Researcher: The target is a DUF488 domain-containing protein from the Terrabacteria group: MSILDVQTKRVYEPPGPEDGKRILVDRLWPRGPAKEKAHLDAWMREAAPSPQLCTWFSHKPERFQEFRISYLKELAENPIKHEHVEQLYREATKGRVTLLYAAKHPTCNHAVVLEEAIRNLRP

The starting minibinder is: SFLAAFARILREEGGHLSAMITEYFTIPALQHAEAGDPEAQEEFLREVREQIAIVRDWDEEQARRRAQ

The two are predicted to dock like this:
Amino acid sequence: MSILDVQTKRVYEPPGPEDGKRILVDRLWPRGPAKEKAHLDAWMREAAPSPQLCTWFSHKPERFQEFRISYLKELAENPIKHEHVEQLYREATKGRVTLLYAAKHPTCNHAVVLEEAIRNLRP
Amino acid sequence: SFLAAFARILREEGGHLSAMITEYFTIPALQHAEAGDPEAQEEFLREVREQIAIVRDWDEEQARRRAQ
């Protein structure tokens, strides 16, 4: 049984050594933080939800459950997205991985769904 | 026109990133920006160019690191 160390954190919160490997999972660079201020170890923009799914969701909490189902399907079926989930899983067995995101809602966002996909990759 | 300017940015600056940019800036997003005033249109186009530049710079840095 692998011990997974993965969490989500808003990209605008101060970085710290407790974050471990800092991976941005938004498709576009967030407004505000300069590249050097974000202290990113990686940017996995292709793991983010499709632009069409993001536009439809529009961060509306009432759409989150359908968004979650659709995004989990993208992560499982799109070969590039699935490869990123496997990579994130492997990193999370080696040390803490912090998935960084710009969205304001702390629980109804894509980074939380991506974390779920990582945790469920090898149940 | 606004749409012509967007198309020109993709053609002249997008390169291999054009598909990513057109996927993110969908027809509804373009229509919304097109309906805005000239300042909103210029801000939208500036954001497109900034994203292209940031992604290009990131990709070039990653390629440089992999080559070492």

Every structure and effect on binding here is a computational prediction, not a measurement.

How would binding shift with phenylalanine in place of the binder's Tyr24, which rests against target Leu28?

Modeller: It would probably not shift, so the starting design remains the parent. Phe24 touches target Arg27 and Leu28, suggesting the hydroxyl is dispensable.

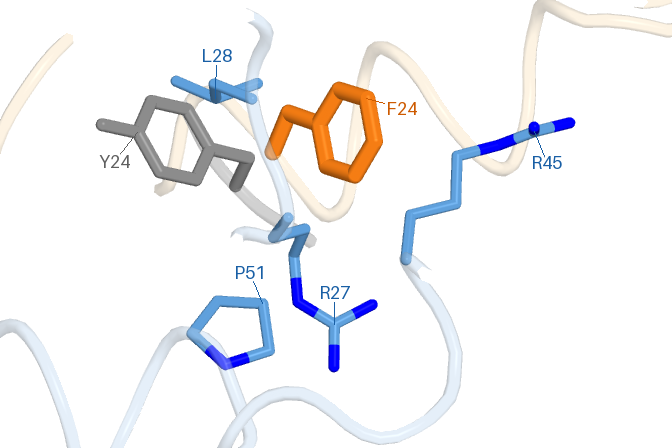
Phenylalanine (orange) in place of Tyr24 (gray), with target Arg27, Leu28, Arg45 and Pro51 (blue). Dashes in these pictures mark polar contacts in a single prediction; the text counts only contacts that most of the models share.

Researcher: Binder Val55 touches target Trp43. Does isoleucine in its place make a better binder?

Modeller: Yes, it is predicted to, and this mutant becomes the parent. Ile55 still meets Trp43; its extra carbon may cover the ring more fully.

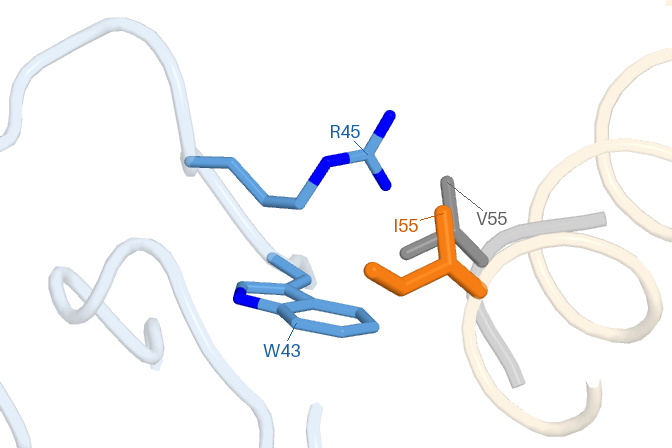
Isoleucine in place of Val55, with target Trp43 and Arg45.

Researcher: Binder Tyr24 now hydrogen-bonds to target Arg27 and touches Leu28 and Pro51, while binder Ile54 meets target Trp29 and Trp43. Is binding better with methionine in place of Tyr24 and histidine in place of Ile54?

Modeller: No, it is predicted to be worse. Met24 keeps target Leu28 and Arg27, with a backbone hydrogen bond to the latter, but both it and binder Glu23 lose target Pro51. His54 trades target Trp43 for Lys35, and binder Trp58 gains target Trp29. Lost packing may be responsible, though neither change is isolated.

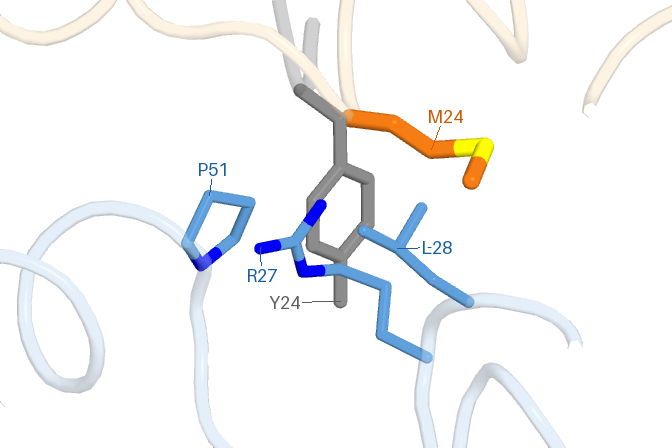
Methionine in place of Tyr24, with target Arg27, Leu28 and Pro51, and the parent overlaid on the new pose.

Researcher: Binder Glu47 forms a salt bridge with target Arg31. Which way does affinity move with aspartate there, plus glutamate in place of Ile54 against the two target tryptophans?

Modeller: Downward; affinity likely drops. Asp47 keeps the bridge, but Glu54 touches only target Trp29. A carboxylate probably suits that aromatic patch poorly, although either change could contribute.

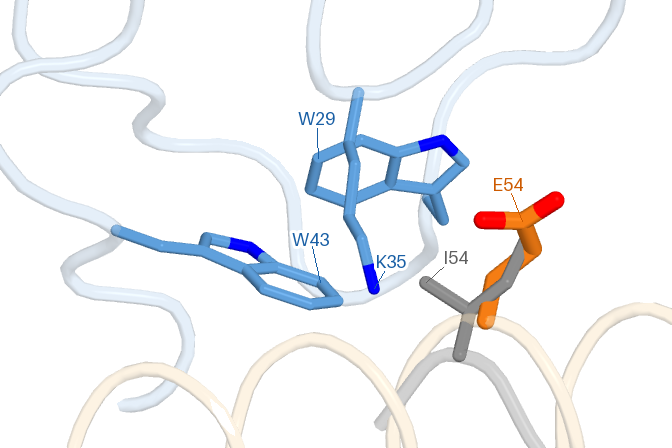
Glutamate in place of Ile54, with target Trp29, Lys35 and Trp43.

Researcher: Binder Gln51 lies against target Leu28 and Trp29 and hydrogen-bonds to the Trp29 backbone. Does the mutant with methionine in its place lose affinity?

Modeller: Yes, the predicted loss is large, and no reliable pose emerges. Methionine's side chain cannot reproduce that hydrogen bond, which may anchor the binder's third helix.

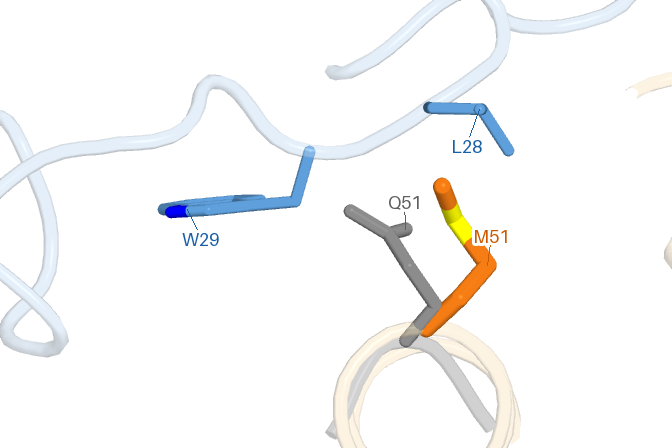
Methionine in place of Gln51, overlaid on the parent's pose, with target Leu28 and Trp29.

Researcher: Does leucine in place of binder Glu50, which has no lasting target contact, hurt binding?

Modeller: No, computed binding is essentially unchanged, and the parent stays. Leucine also finds no steady partner, which probably explains it.

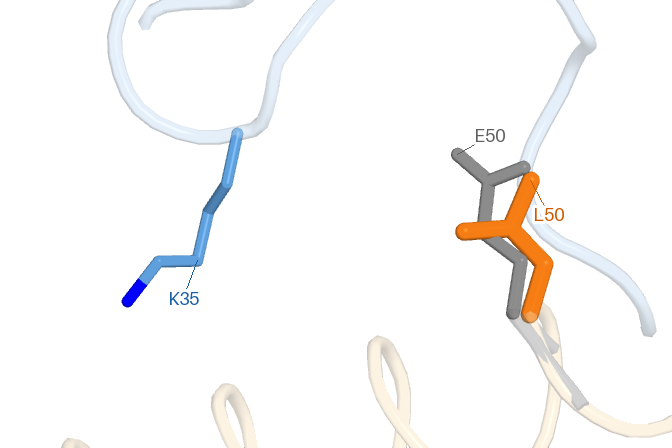
Leucine in place of Glu50, with target Lys35.

Researcher: How would binding shift with lysine in place of Gln51, the binder's link to the target Trp29 backbone?

Modeller: It would likely weaken sharply, and the binder cannot be placed with confidence. Lysine can donate hydrogen bonds, but its charge and longer reach may make it a poor substitute for the amide.

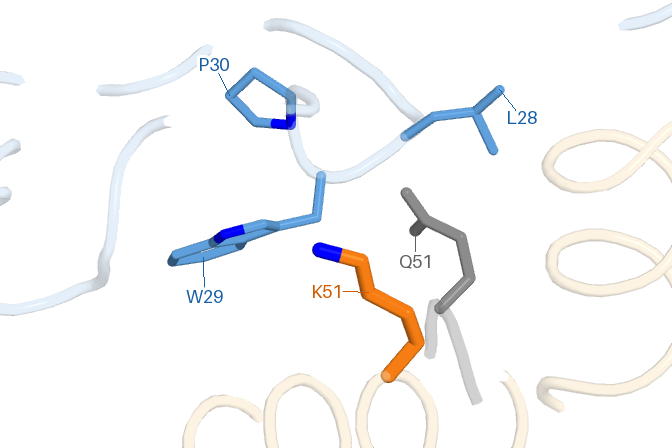
Lysine in place of Gln51, with target Leu28, Trp29 and Pro30.

Researcher: Is the binder better with valine in place of Tyr24, which hydrogen-bonds to target Arg27 and contacts Leu28 and Pro51?

Modeller: No, the two are predicted to be on par, so tyrosine stays. Val24 still touches target Arg27 and Leu28, without the hydrogen bond or Pro51, and binder Phe25 loses target Leu28. Those lost contacts seem to matter little here.

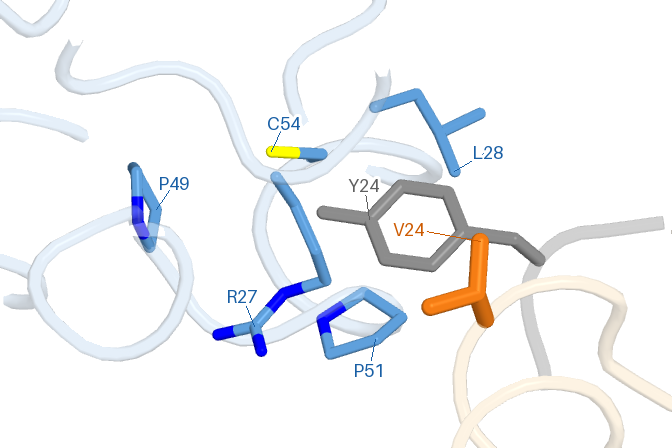
Valine in place of Tyr24, with target Arg27, Leu28, Pro51 and Cys54.

Researcher: Is binding better with methionines in place of both Gln51 and Ile54, which together cover target Leu28, Trp29 and Trp43?

Modeller: No, it is modelled as far worse, with no trustworthy pose. Met51 alone does the same, so the effect of Met54 cannot be read.

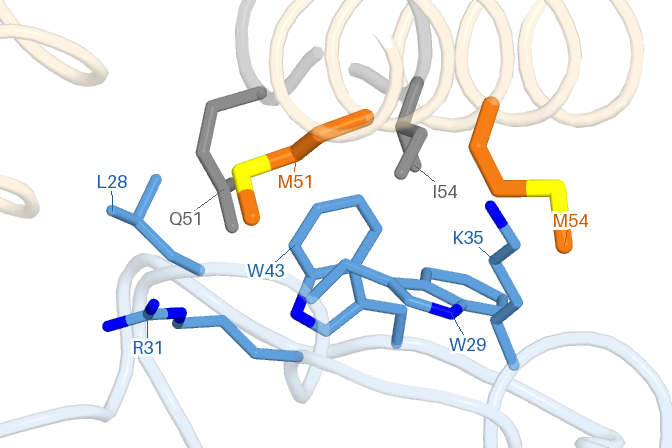
Methionines in place of Gln51 and Ile54, with target Leu28, Trp29 and Trp43.

Researcher: Binder Ile27 only grazes target Thr55. Where does affinity go with tyrosine there and serine in place of Ile54, the partner of target Trp29 and Trp43?

Modeller: It likely falls. Tyr27 settles against target Thr55 and binder Trp58 gains target Trp29, but Ser54 keeps only Trp29. Serine may be too small and polar to span both rings, though the tyrosine could also cost something.

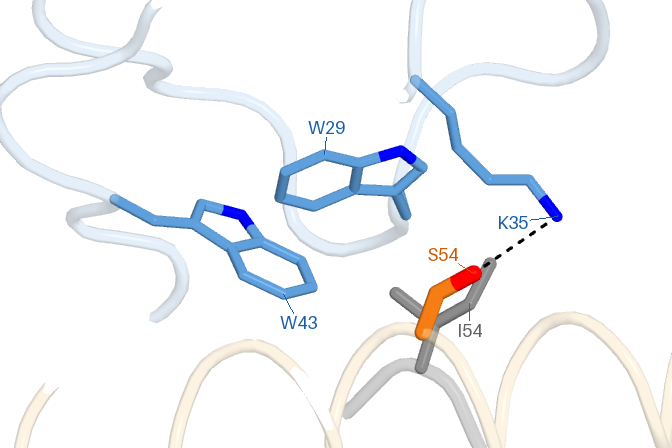
Serine in place of Ile54, with target Trp29, Lys35 and Trp43.

Researcher: Binder Met20 leans on target Arg27 and Leu28. Is affinity lost with aspartate in its place?

Modeller: Yes, a large loss is expected. Asp20 forms salt bridges with target Arg27 and Arg45, but the pose shifts. Binder Glu23 gains target Cys54, while binder Tyr24 loses its packing against target Arg27 and Pro51, and binder Phe25 leaves target Leu28. The new bridges apparently cannot repay the disturbed packing.

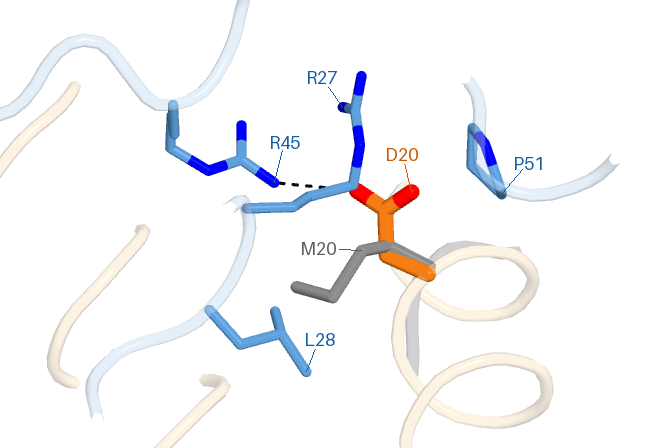
Aspartate in place of Met20, with target Arg27, Leu28, Arg45 and Pro51, and the parent overlaid on the new pose.

Researcher: Does threonine in place of binder Ile21, which makes no consistent target contact, hurt binding?

Modeller: No, it is predicted to help greatly, and this becomes the parent. Thr21 hydrogen-bonds to target Arg27, and binder Ser18 to target Glu46. Binder Met20 and Tyr24 gain target Pro51 and Cys54, respectively. The small hydroxyl-bearing side chain probably seats the second helix better against this charged patch.

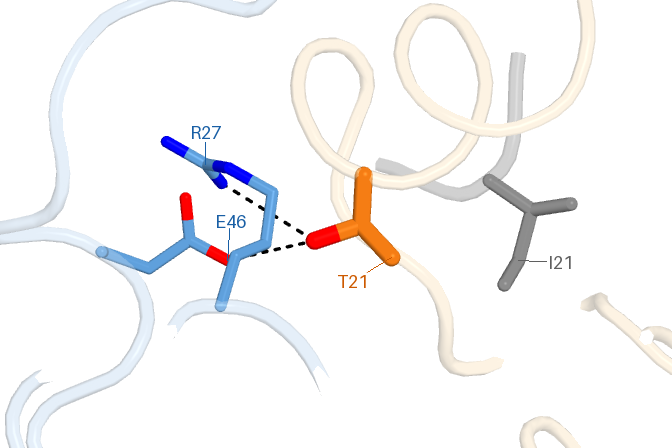
Threonine in place of Ile21, with target Arg27 and Glu46, and the previous parent overlaid on the new pose.

Researcher: How would binding respond to phenylalanine in place of Gln51 and valine in place of Ile54, both of which contact target Trp29?

Modeller: It would likely weaken greatly, leaving no dependable pose. Losing the glutamine's hydrogen bond is again a plausible cause, while valine's share is unknown.

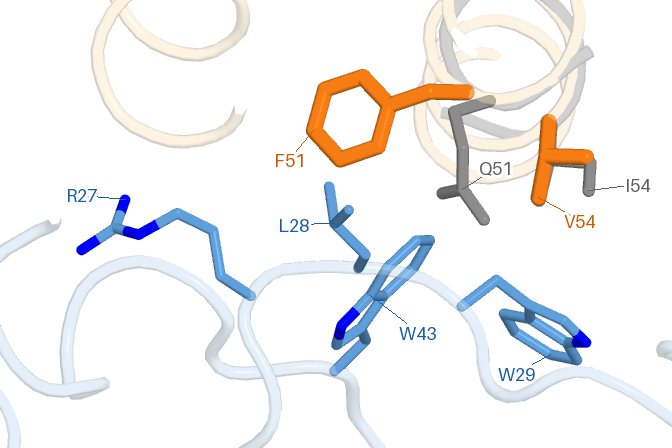
Phenylalanine and valine in place of Gln51 and Ile54, overlaid on the parent's pose, with target Leu28, Trp29 and Trp43.

Researcher: Binder Ile27 now sits against target Pro51 and Thr55. Does leucine in its place beat the parent?

Modeller: No, it is a poorer binder in the prediction. Leu27 touches target Pro51 and Gln52, while binder Pro28 picks up target Thr55. These contacts do not explain the drop.

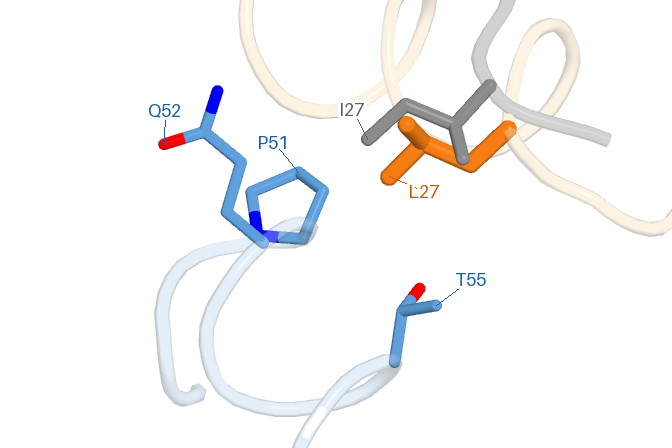
Leucine in place of Ile27, with target Pro51, Gln52 and Thr55.

Researcher: Is binding better with asparagine in place of Ile55, which now meets target Trp43 and Arg45?

Modeller: No, computed binding is worse. Asn55 keeps Trp43 and hydrogen-bonds to Arg45, but binder Ile27 loses target Pro51. Nonpolar bulk seems more valuable here than that bond.

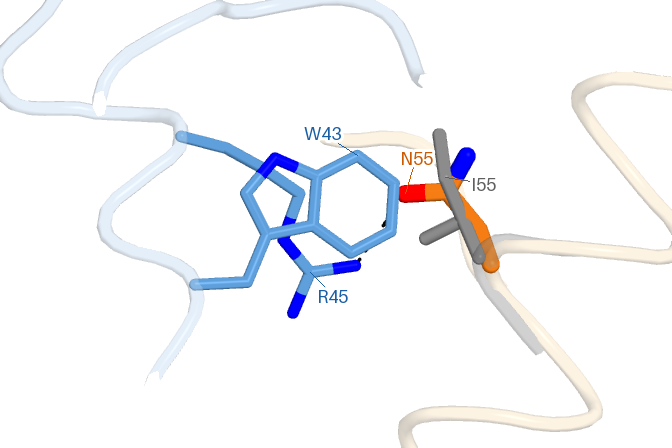
Asparagine in place of Ile55, with target Trp43 and Arg45.

Researcher: Binder Leu10, in the first helix, has no stable target contact, while Met20 now touches target Arg27, Ser50 and Pro51. Which way does affinity move with isoleucine in place of Leu10 and glutamate in place of Met20?

Modeller: Upward; affinity likely rises, and both changes enter the parent. Ile10 gains no steady contact. Glu20 keeps target Ser50 and Pro51 and forms salt bridges with target Arg27 and Lys81, despite the like charge of target Glu46 nearby. Glutamate's extra reach may allow bridging without the disruption seen with aspartate, but the parent differs and neither change is isolated.

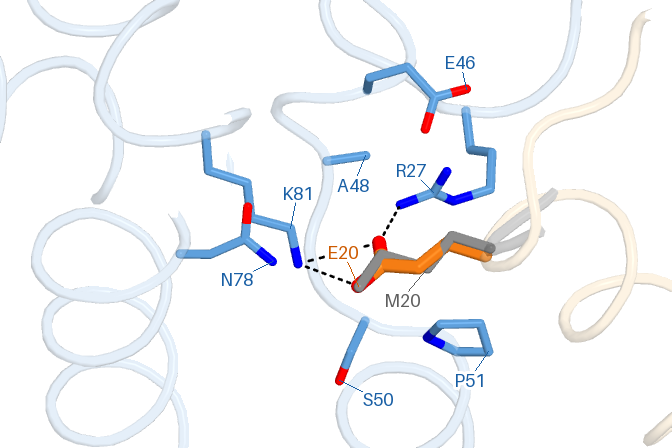
Glutamate in place of Met20, with target Arg27, Glu46, Ser50, Pro51 and Lys81.

Researcher: Binder Tyr24 touches target Arg27, Leu28, Pro51 and Cys54, and binder Ile27 touches target Pro51 and Gln52. Is affinity lost with tryptophan in place of each?

Modeller: Yes, predicted affinity falls. Trp24 keeps the same partners, but Trp27 merely brushes target Thr55. Tryptophan may fit poorly at binder position 27, though the two effects cannot be separated.

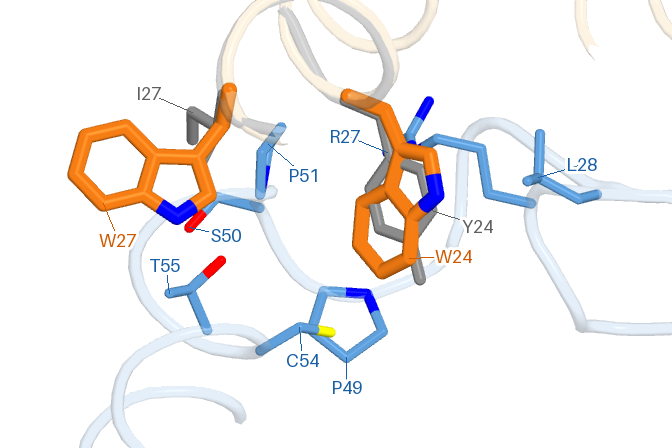
Tryptophans in place of Tyr24 and Ile27, with target Arg27, Leu28, Pro51, Cys54 and Thr55.

Researcher: Which design comes out best overall?

Modeller: The one carrying Ile10, Glu20, Thr21 and Ile55, predicted to bind far better than the start, with a confidently modelled interface: SFLAAFARIIREEGGHLSAETTEYFTIPALQHAEAGDPEAQEEFLREVREQIAIIRDWDEEQARRRAQ

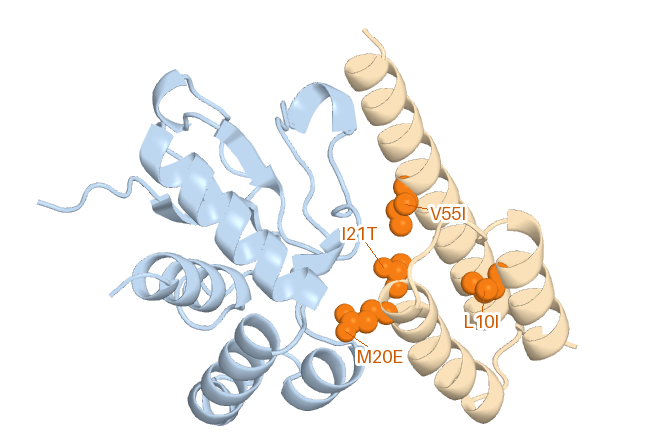
The final complex, with the target pale blue, the binder pale orange and the changed side chains as orange spheres.

Researcher: What does this target want from a binder?

Modeller: On the binder's third helix, the predictions favor Gln51 bonded to the target Trp29 backbone; every mutant lacking it fares far worse. They favor isoleucine at 55 against target Trp43, and apparently at 54 across both tryptophans, though 54 never changes alone. Binder Trp58 extends that packing, while Glu47 and Asp59 pair with target Arg31 and Arg45; their individual contributions are untested.

On the second helix, they favor a small polar Thr21, finally bonded to target Arg27 and Glu46, and probably Glu20 reaching target Arg27 and Lys81. Binder position 24 tolerates phenylalanine or valine, whereas 27 does best with isoleucine among the residues tried.

They argue against replacing binder Gln51, placing aspartate at 20, or putting polar side chains at 54 and 55. New polar contacts appear to pay only when the surrounding packing survives.